# Minibinder mutants against a YbaK domain protein

The target was a YbaK/aminoacyl-tRNA synthetase-associated domain-containing protein from Streptosporangiales.

Target sequence: MKDALTIHRALLERETQHEIVRLPRAVAHADELPRALGLPADRCLVTRVYACDDVHRGRGFLTGVVVAAGERPRTDVVRLGVGARTVRPARADLVNAATEYAAGLVCPLLLPPAMPLLMDQRIIDGLAIDDVVYTATGEPSTALGIRALDLYALSGAKPVHLFGPGPRPPARRMRAEPRHPVG

Starting binder: MSLKEKLKEFAKRFSRVQGPVKSIRFERAPEGGLLIHMVRRFDPDTSAESVETIFPKDLSDEEVQEVLDA

Co-folded model of the target and the binder:
């Protein structure tokens, strides 16, 4: 089973700044990370895994979908985004076997190359270059901290608008308004 | 500001985990490079702590030695 050490070694090979946190309390699901780390939910990412059927033949495949903790994507958007006939949450035993992470603790890194991976567009929009996010490592006692842009680039995720016109915007950073001399 | 001080600031800025920092120490990584170990007090009532290992970008062997000697 993949764990923090597996991820750490992969990130060292890619020369990518990261952090491994030994959590003060173990988690059973990545949705628990905001409480375990004392962070807003939009700083903690969950990879939800769905069982999908092929549009043409009904062949099954898995799809990962990266969202903020506590959020679940619209399944009709996931279905269209991967060209599936049906989409439903994947069984834990299938997730474990296919990803080699414990179900509920999937990291978006090191997934099978053929497995589609979607990421909520809002995670990418408005990122500062230094924004750091936390996600699961496949094990209950640790979390991965990594720059969001590095996670996006290394995961190979396809950004998709998984929610309609956005709900409440996340906590905004203060920005000076840019000059608009010509417009 | 020294490289060691810059790396302490990097570690505090990079990590977003909650809680006051109890300690920061540096260690030469077994495979080369530098490890930054940071401990936070998460909950004063239970003495719960988080232990973080932060991996900066590659540093030269000379830069690592400078940090450890400082």
């Amino acid at each position: 089973m993949k764990d923090a050490l597996t991820i750490h070694r992969a990130l060292l090979e890619r020369e990518t700044q990261h952090e491994i946190v030994r959590l003060p309390r173990a988690v059973a699901h990545a949705d628990e990370l905001p409480r375990a780390l004392g962070l807003p939910a939009d700083r903690c990412l969950v990879t939800r895994v769905y069982a999908c059927d092929d549009v043409h033949r009904g062949r099954g495949f898995l799809t990962g979908v990266v969202v903020a903790a506590g959020e679940r994507p619209r399944t009709d958007v996931v279905r269209l985004g991967v060209g599936a006939r049906t989409v439903r949450p994947a069984r834990a035993d299938l997730v474990n076997a296919a990803t080699e992470y414990a179900a509920g603790l999937v990291c978006p890194l090191l997934l099978p190359p053929a497995m589609p991976l979607l990421m909520d567009q809002r995670i990418i929009d408005g990122l500062a270059i230094d924004d750091v996010v936390y996600t699961a490592t496949g094990e209950p006692s640790t979390a991965l901290g990594i720059r969001a842009l590095d996670l996006y680039a290394l995961s190979g995720a396809k950004p998709v608008h998984l929610f309609g016109p956005g709900p409440r915007p996340p906590a905004r950073r203060m920005r000076a308004e840019p000059r608009h001399p010509v417009g | 500001m020294s490289l060691k001080e810059k790396l302490k600031e990097f570690a505090k800025r990079f990590s977003r985990v909650q809680g006051p920092v109890k300690s920061i120490r540096f260690e030469r990584a077994p495979e080369g490079g530098l490890l930054i170990h940071m401990v936070r007090r998460f909950d004063p009532d239970t003495s719960a702590e988080s232990v973080e290992t932060i991996f900066p970008k590659d540093l030269s062997d000379e830069e690592v030695q400078e940090v450890l000697d400082a």

All structures and outcomes below were predicted computationally, and none was tested experimentally.

## F55V

Binder F55, in the loop after the third strand, rested against target L12 and was changed to valine. The mutant ranked far lower than the start. V55 touched target E15 instead, so the smaller side chain had probably given up a useful hydrophobic contact.

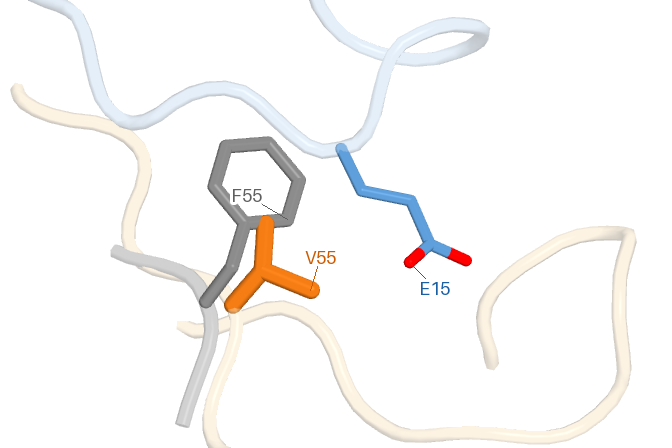
F55V near target E15, with the old binder overlaid on the new pose, the old side chain gray, the new one orange and the target residue blue. The close-ups each come from a single predicted structure, whose polar contacts are dashed; the discussion ignores those that don't recur across predictions.

## S50E

Glutamate replaced S50, which grazed target V21 from the binder's third strand. A much weaker binder than the start was predicted. The mutant could not be placed reliably, perhaps because a long, charged side chain fitted poorly beside the valine.

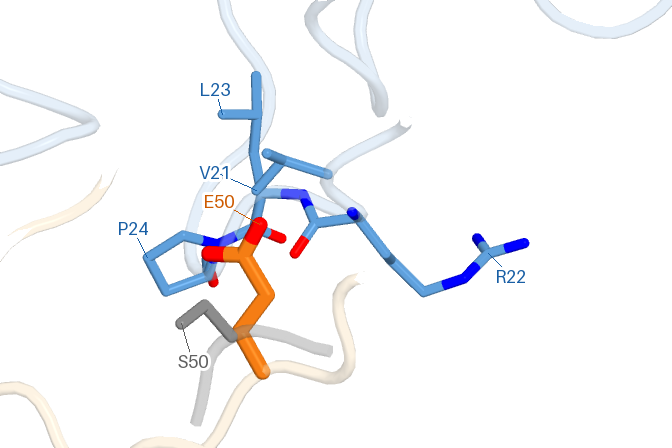
S50E overlaid on the earlier pose, with target V21, R22, L23 and P24.

## A48I/F55V

This mutant enlarged third-strand A48, which touched target P24, and shortened F55 beside target L12. It ranked far below the start and had no dependable pose. F55V had done similar damage alone, so little could be inferred about A48I.

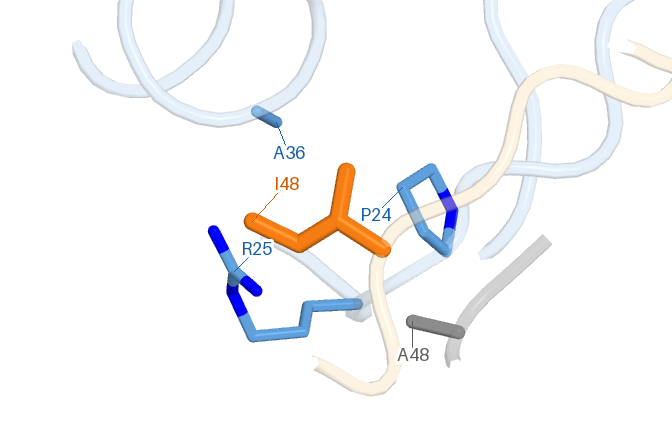
A48I on the earlier pose, near target P24, R25 and A36.

## I54K

I54, a third-strand residue with no consistent target contact, became lysine. The ranking was essentially unchanged, and the mutation was not kept. K54 formed a backbone hydrogen bond with target I20, and binder E49 met target P24, but these additions brought no evident benefit.

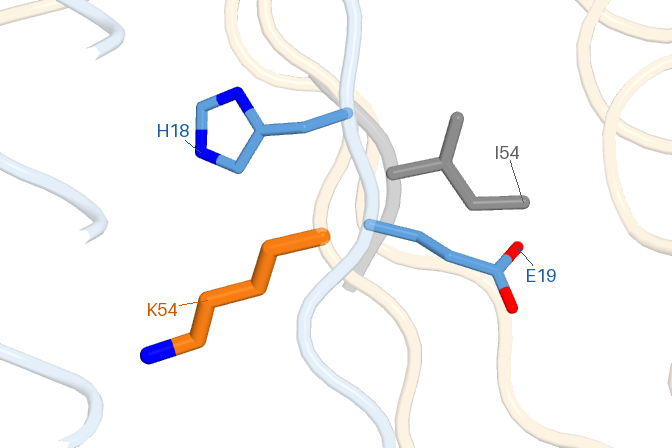
I54K with target H18 and E19.

## Q18Y

Tyrosine was substituted for binder Q18, a loop residue without a regular partner on the target. The mutant was expected to bind much more weakly than the start. Its placement was uncertain, and the contacts did not explain the drop.

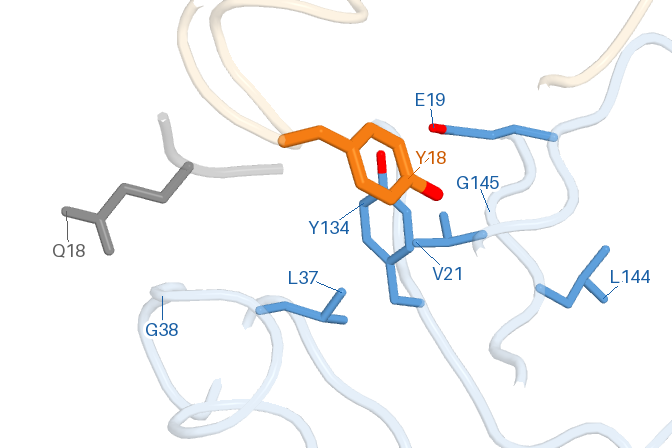
Q18Y on the earlier pose, among target residues including V21, L37, G38 and Y134.

## F55D

Here the binder's F55 ring, which lay against target L12, gave way to aspartate. This ranked far lower than the start. No clear binding mode emerged; a carboxylate would plausibly be a poor neighbour for leucine.

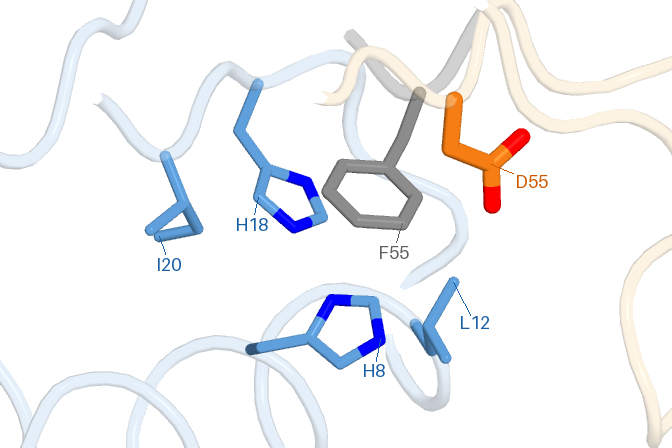
F55D on the earlier pose, with target H8, L12, H18 and I20.

## F42I/S50D

Second-strand F42, in contact with target L37, became isoleucine, while S50, close to target V21, became aspartate. The pair ranked far below the start, with no trustworthy pose. The result echoed S50E and suggested that acids were unwelcome at binder position 50, although losing the F42 ring could also have been responsible.

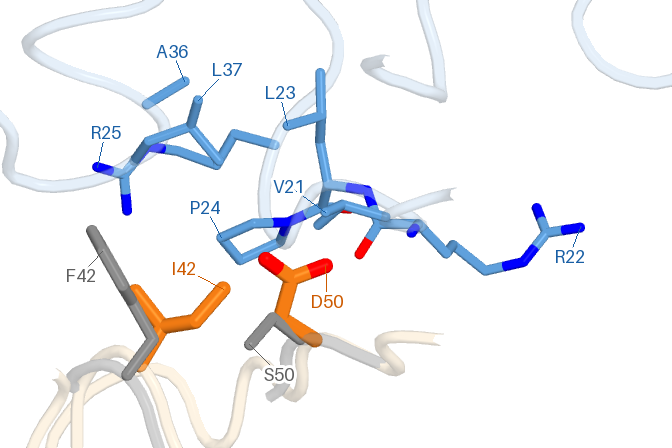
F42I/S50D on the earlier pose, with target residues including V21, P24 and L37.

## S50Q/F55S

Glutamine replaced S50 near target V21, and serine replaced F55 on target L12. The prediction was for a much weaker binder than the start. The complex was poorly defined, and either extra bulk at 50 or lost hydrophobic surface at 55 might have been the cause.

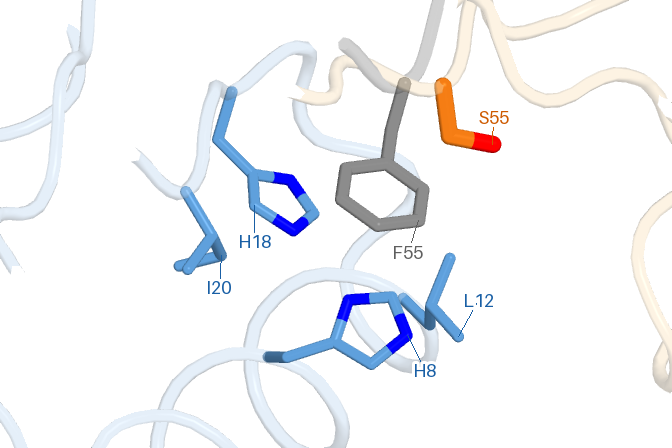
F55S on the earlier pose, beside target H8, L12, H18 and I20.

## E49T/F55L

Third-strand E49, which brushed target R22, became threonine, and F55, against target L12, became leucine. This mutant ranked far lower than the start and could not be positioned with confidence. Keeping position 55 hydrophobic was not enough here, though removing an acid near the target arginine may also have mattered.

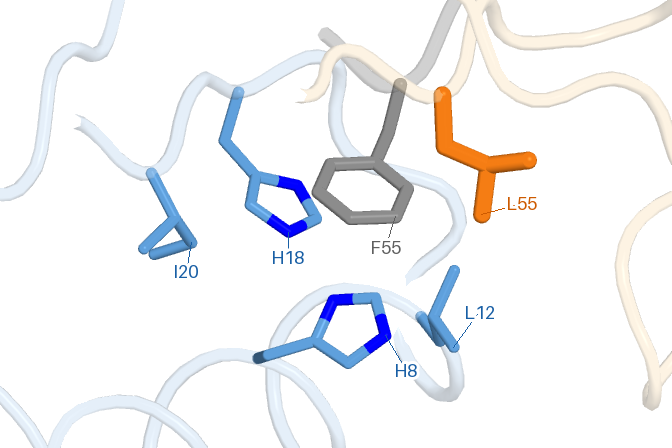
F55L on the earlier pose, with target H8, L12, H18 and I20.

## K57H

Binder K57, a loop residue lacking any persistent target contact, was changed to histidine. The mutant ranked far lower, leaving the start as the best design so far. There was no reliable pose to interpret, so lost attraction to nearby target E15 was only a possibility.

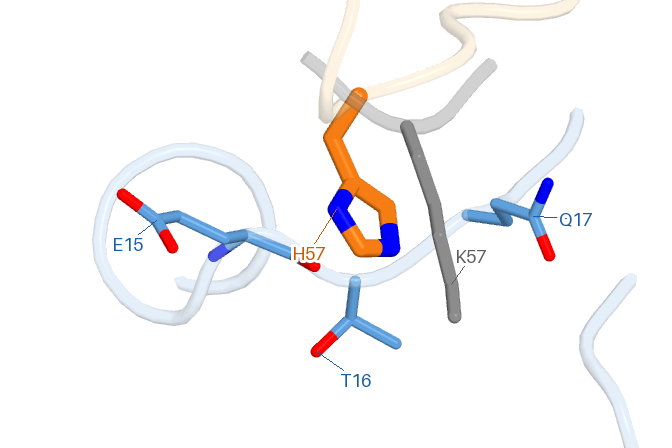
K57H on the earlier pose, near target E15, T16 and Q17.

## E52I

Isoleucine replaced third-strand E52, which lay against target E19, one acid close to another. The mutant was expected to be a much stronger binder and became the best design so far.

I52 still touched target E19. Binder T53 gained a backbone hydrogen bond to target Q17, binder F55 reached that same glutamine, and binder K57 met target E15. Removing the charge repulsion probably let this stretch settle against the target, and a β-branched residue also suits a strand. E52I was carried forward.

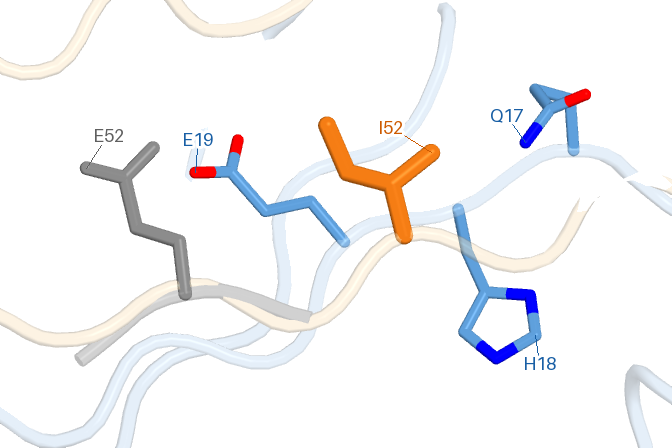
E52I with target Q17, H18 and E19, the old binder overlaid on the new pose.

## F14S

In the E52I design, F14 on the first helix spread across target Q17, H18, E19, V132 and R147. Changing it to serine left the ranking about level, and phenylalanine was retained. S14 hydrogen-bonded to target Q17, while binder T53 lost its bond to that residue. The new polar contact may have compensated, or the ring may have contributed less than its footprint suggested.

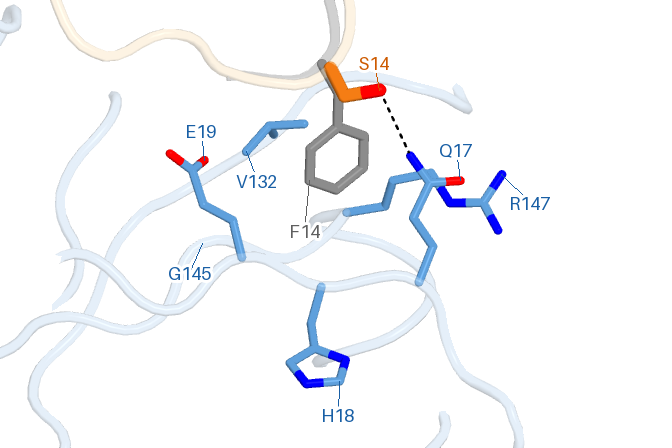
F14S with target residues including Q17, E19, V132 and R147.

## S15V/Q18M

Two binder loop residues changed together. S15, hydrogen-bonded to target E19, became valine. Q18, which by now touched target G38 and shared a backbone hydrogen bond with target L37, became methionine. The mutant ranked far below the E52I design.

Both hydrogen bonds disappeared: V15 only skimmed target E19 and Y134, and M18 leaned on target L37. Binder R16 left target D130 and V132, gaining a salt bridge with target D131 but approaching the positive target R43. The loop seemed to have shifted unfavourably, though neither mutation could be blamed alone.

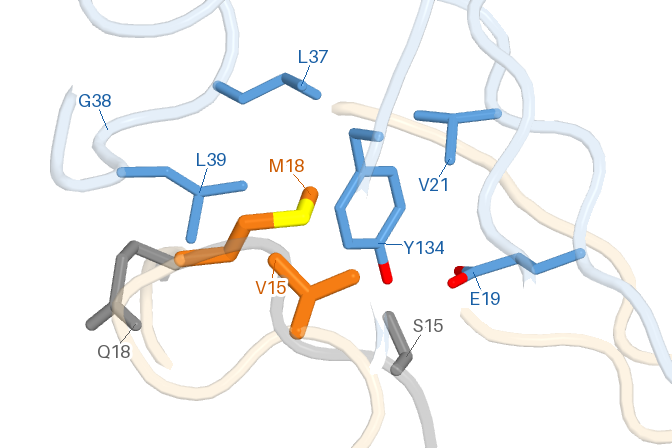
S15V/Q18M with target residues including E19, L37, G38 and Y134.

## F14H/V17S

Histidine replaced F14 on its broad patch around target E19, and serine replaced loop residue V17, which nestled against target V21, L37 and Y134. This was expected to be a weaker binder than the E52I design.

H14 hydrogen-bonded to target E19 and still touched target V132, but S17 made only glancing contacts. The third strand gained contacts, while binder F10 and R16 lost some. Since position 14 had tolerated serine, the loss of valine's hydrophobic packing was the likelier cause, although it was not isolated.

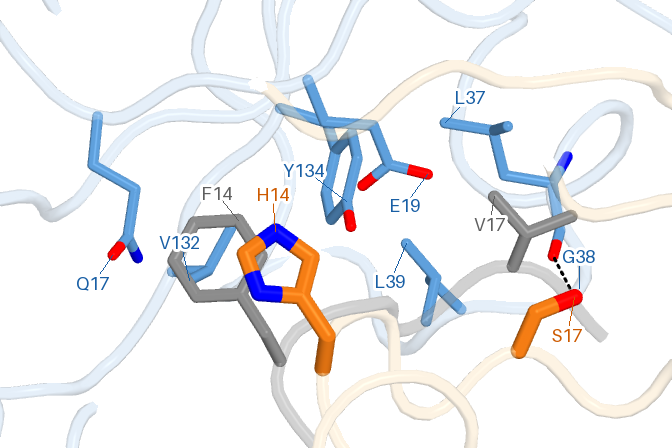
F14H/V17S near target E19, L37, V132 and Y134, the old binder overlaid on the new pose.

## A48I/F55P

In the E52I design, A48 lightly touched target V21, R22 and P24, while F55 contacted target L12, E15, T16 and Q17. They became isoleucine and proline, respectively. The mutant ranked higher and took over as the best design so far.

I48 packed against target V21 and P24, and P55 kept target E15, T16 and Q17 while releasing L12. Binder F42 gained target A36 and G38. Against this, binder V17 lost target L37, binder T53 lost its bond to target Q17, and binder R16 neared target R43.

Isoleucine may have filled space that alanine left open, and proline may have stiffened the loop, but their effects were not separated. The earlier replacements of F55 all retained binder E52, so the ring may have mattered more while that repulsion remained.

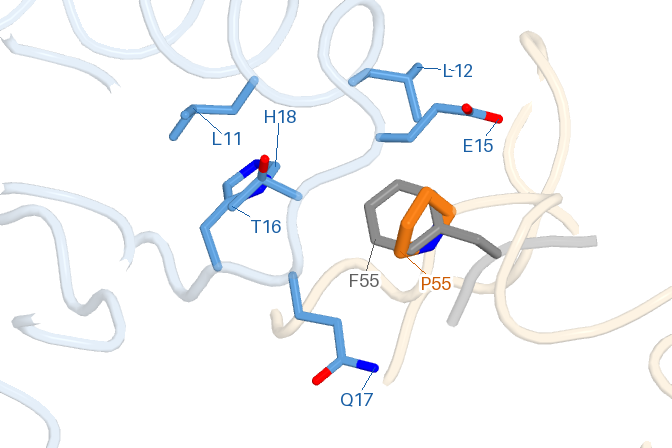
F55P with target residues including L12, E15, T16 and Q17.

## A48I/E52I/F55P

The best design overall carried these three mutations and was expected to be a much stronger binder than the start.

Final sequence: MSLKEKLKEFAKRFSRVQGPVKSIRFERAPEGGLLIHMVRRFDPDTSIESVITIPPKDLSDEEVQEVLDA

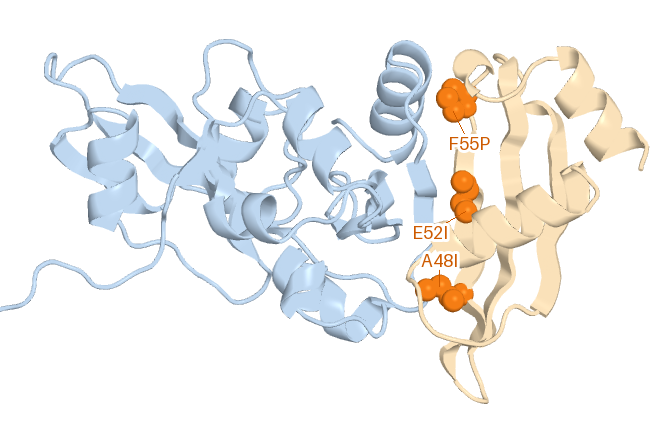
The whole final complex, with the target pale blue, the binder pale orange and the A48I/E52I/F55P side chains as orange spheres.

## What this target wants from a binder

The predictions favoured a binder strand paired with the target's, with backbone hydrogen bonds from binder E49, V51 and T53 to target R22, I20 and H18, respectively. The clearest preference was for uncharged isoleucine over glutamate at 52, beside target E19. The best design also had a small, polar S50 bonding to that acid, and a salt bridge from E49 to target R22. Hydrophobic I48 and loop P55 were favoured together in the presence of I52.

Beyond the strand, the modelled interface used binder S15 as a hydrogen-bond partner for target E19, hydrophobic V17 against target V21 and Y134, and aromatic F42 around target L37. These positions were changed only in pairs, so their individual importance remained uncertain. Position 14 did not appear to need a ring.

The predictions disfavoured acids at binder positions 50 and 52, and the paired mutations that disturbed the binder's 15–18 loop. On the starting sequence, they also argued against Q18Y, K57H, and valine or aspartate at 55.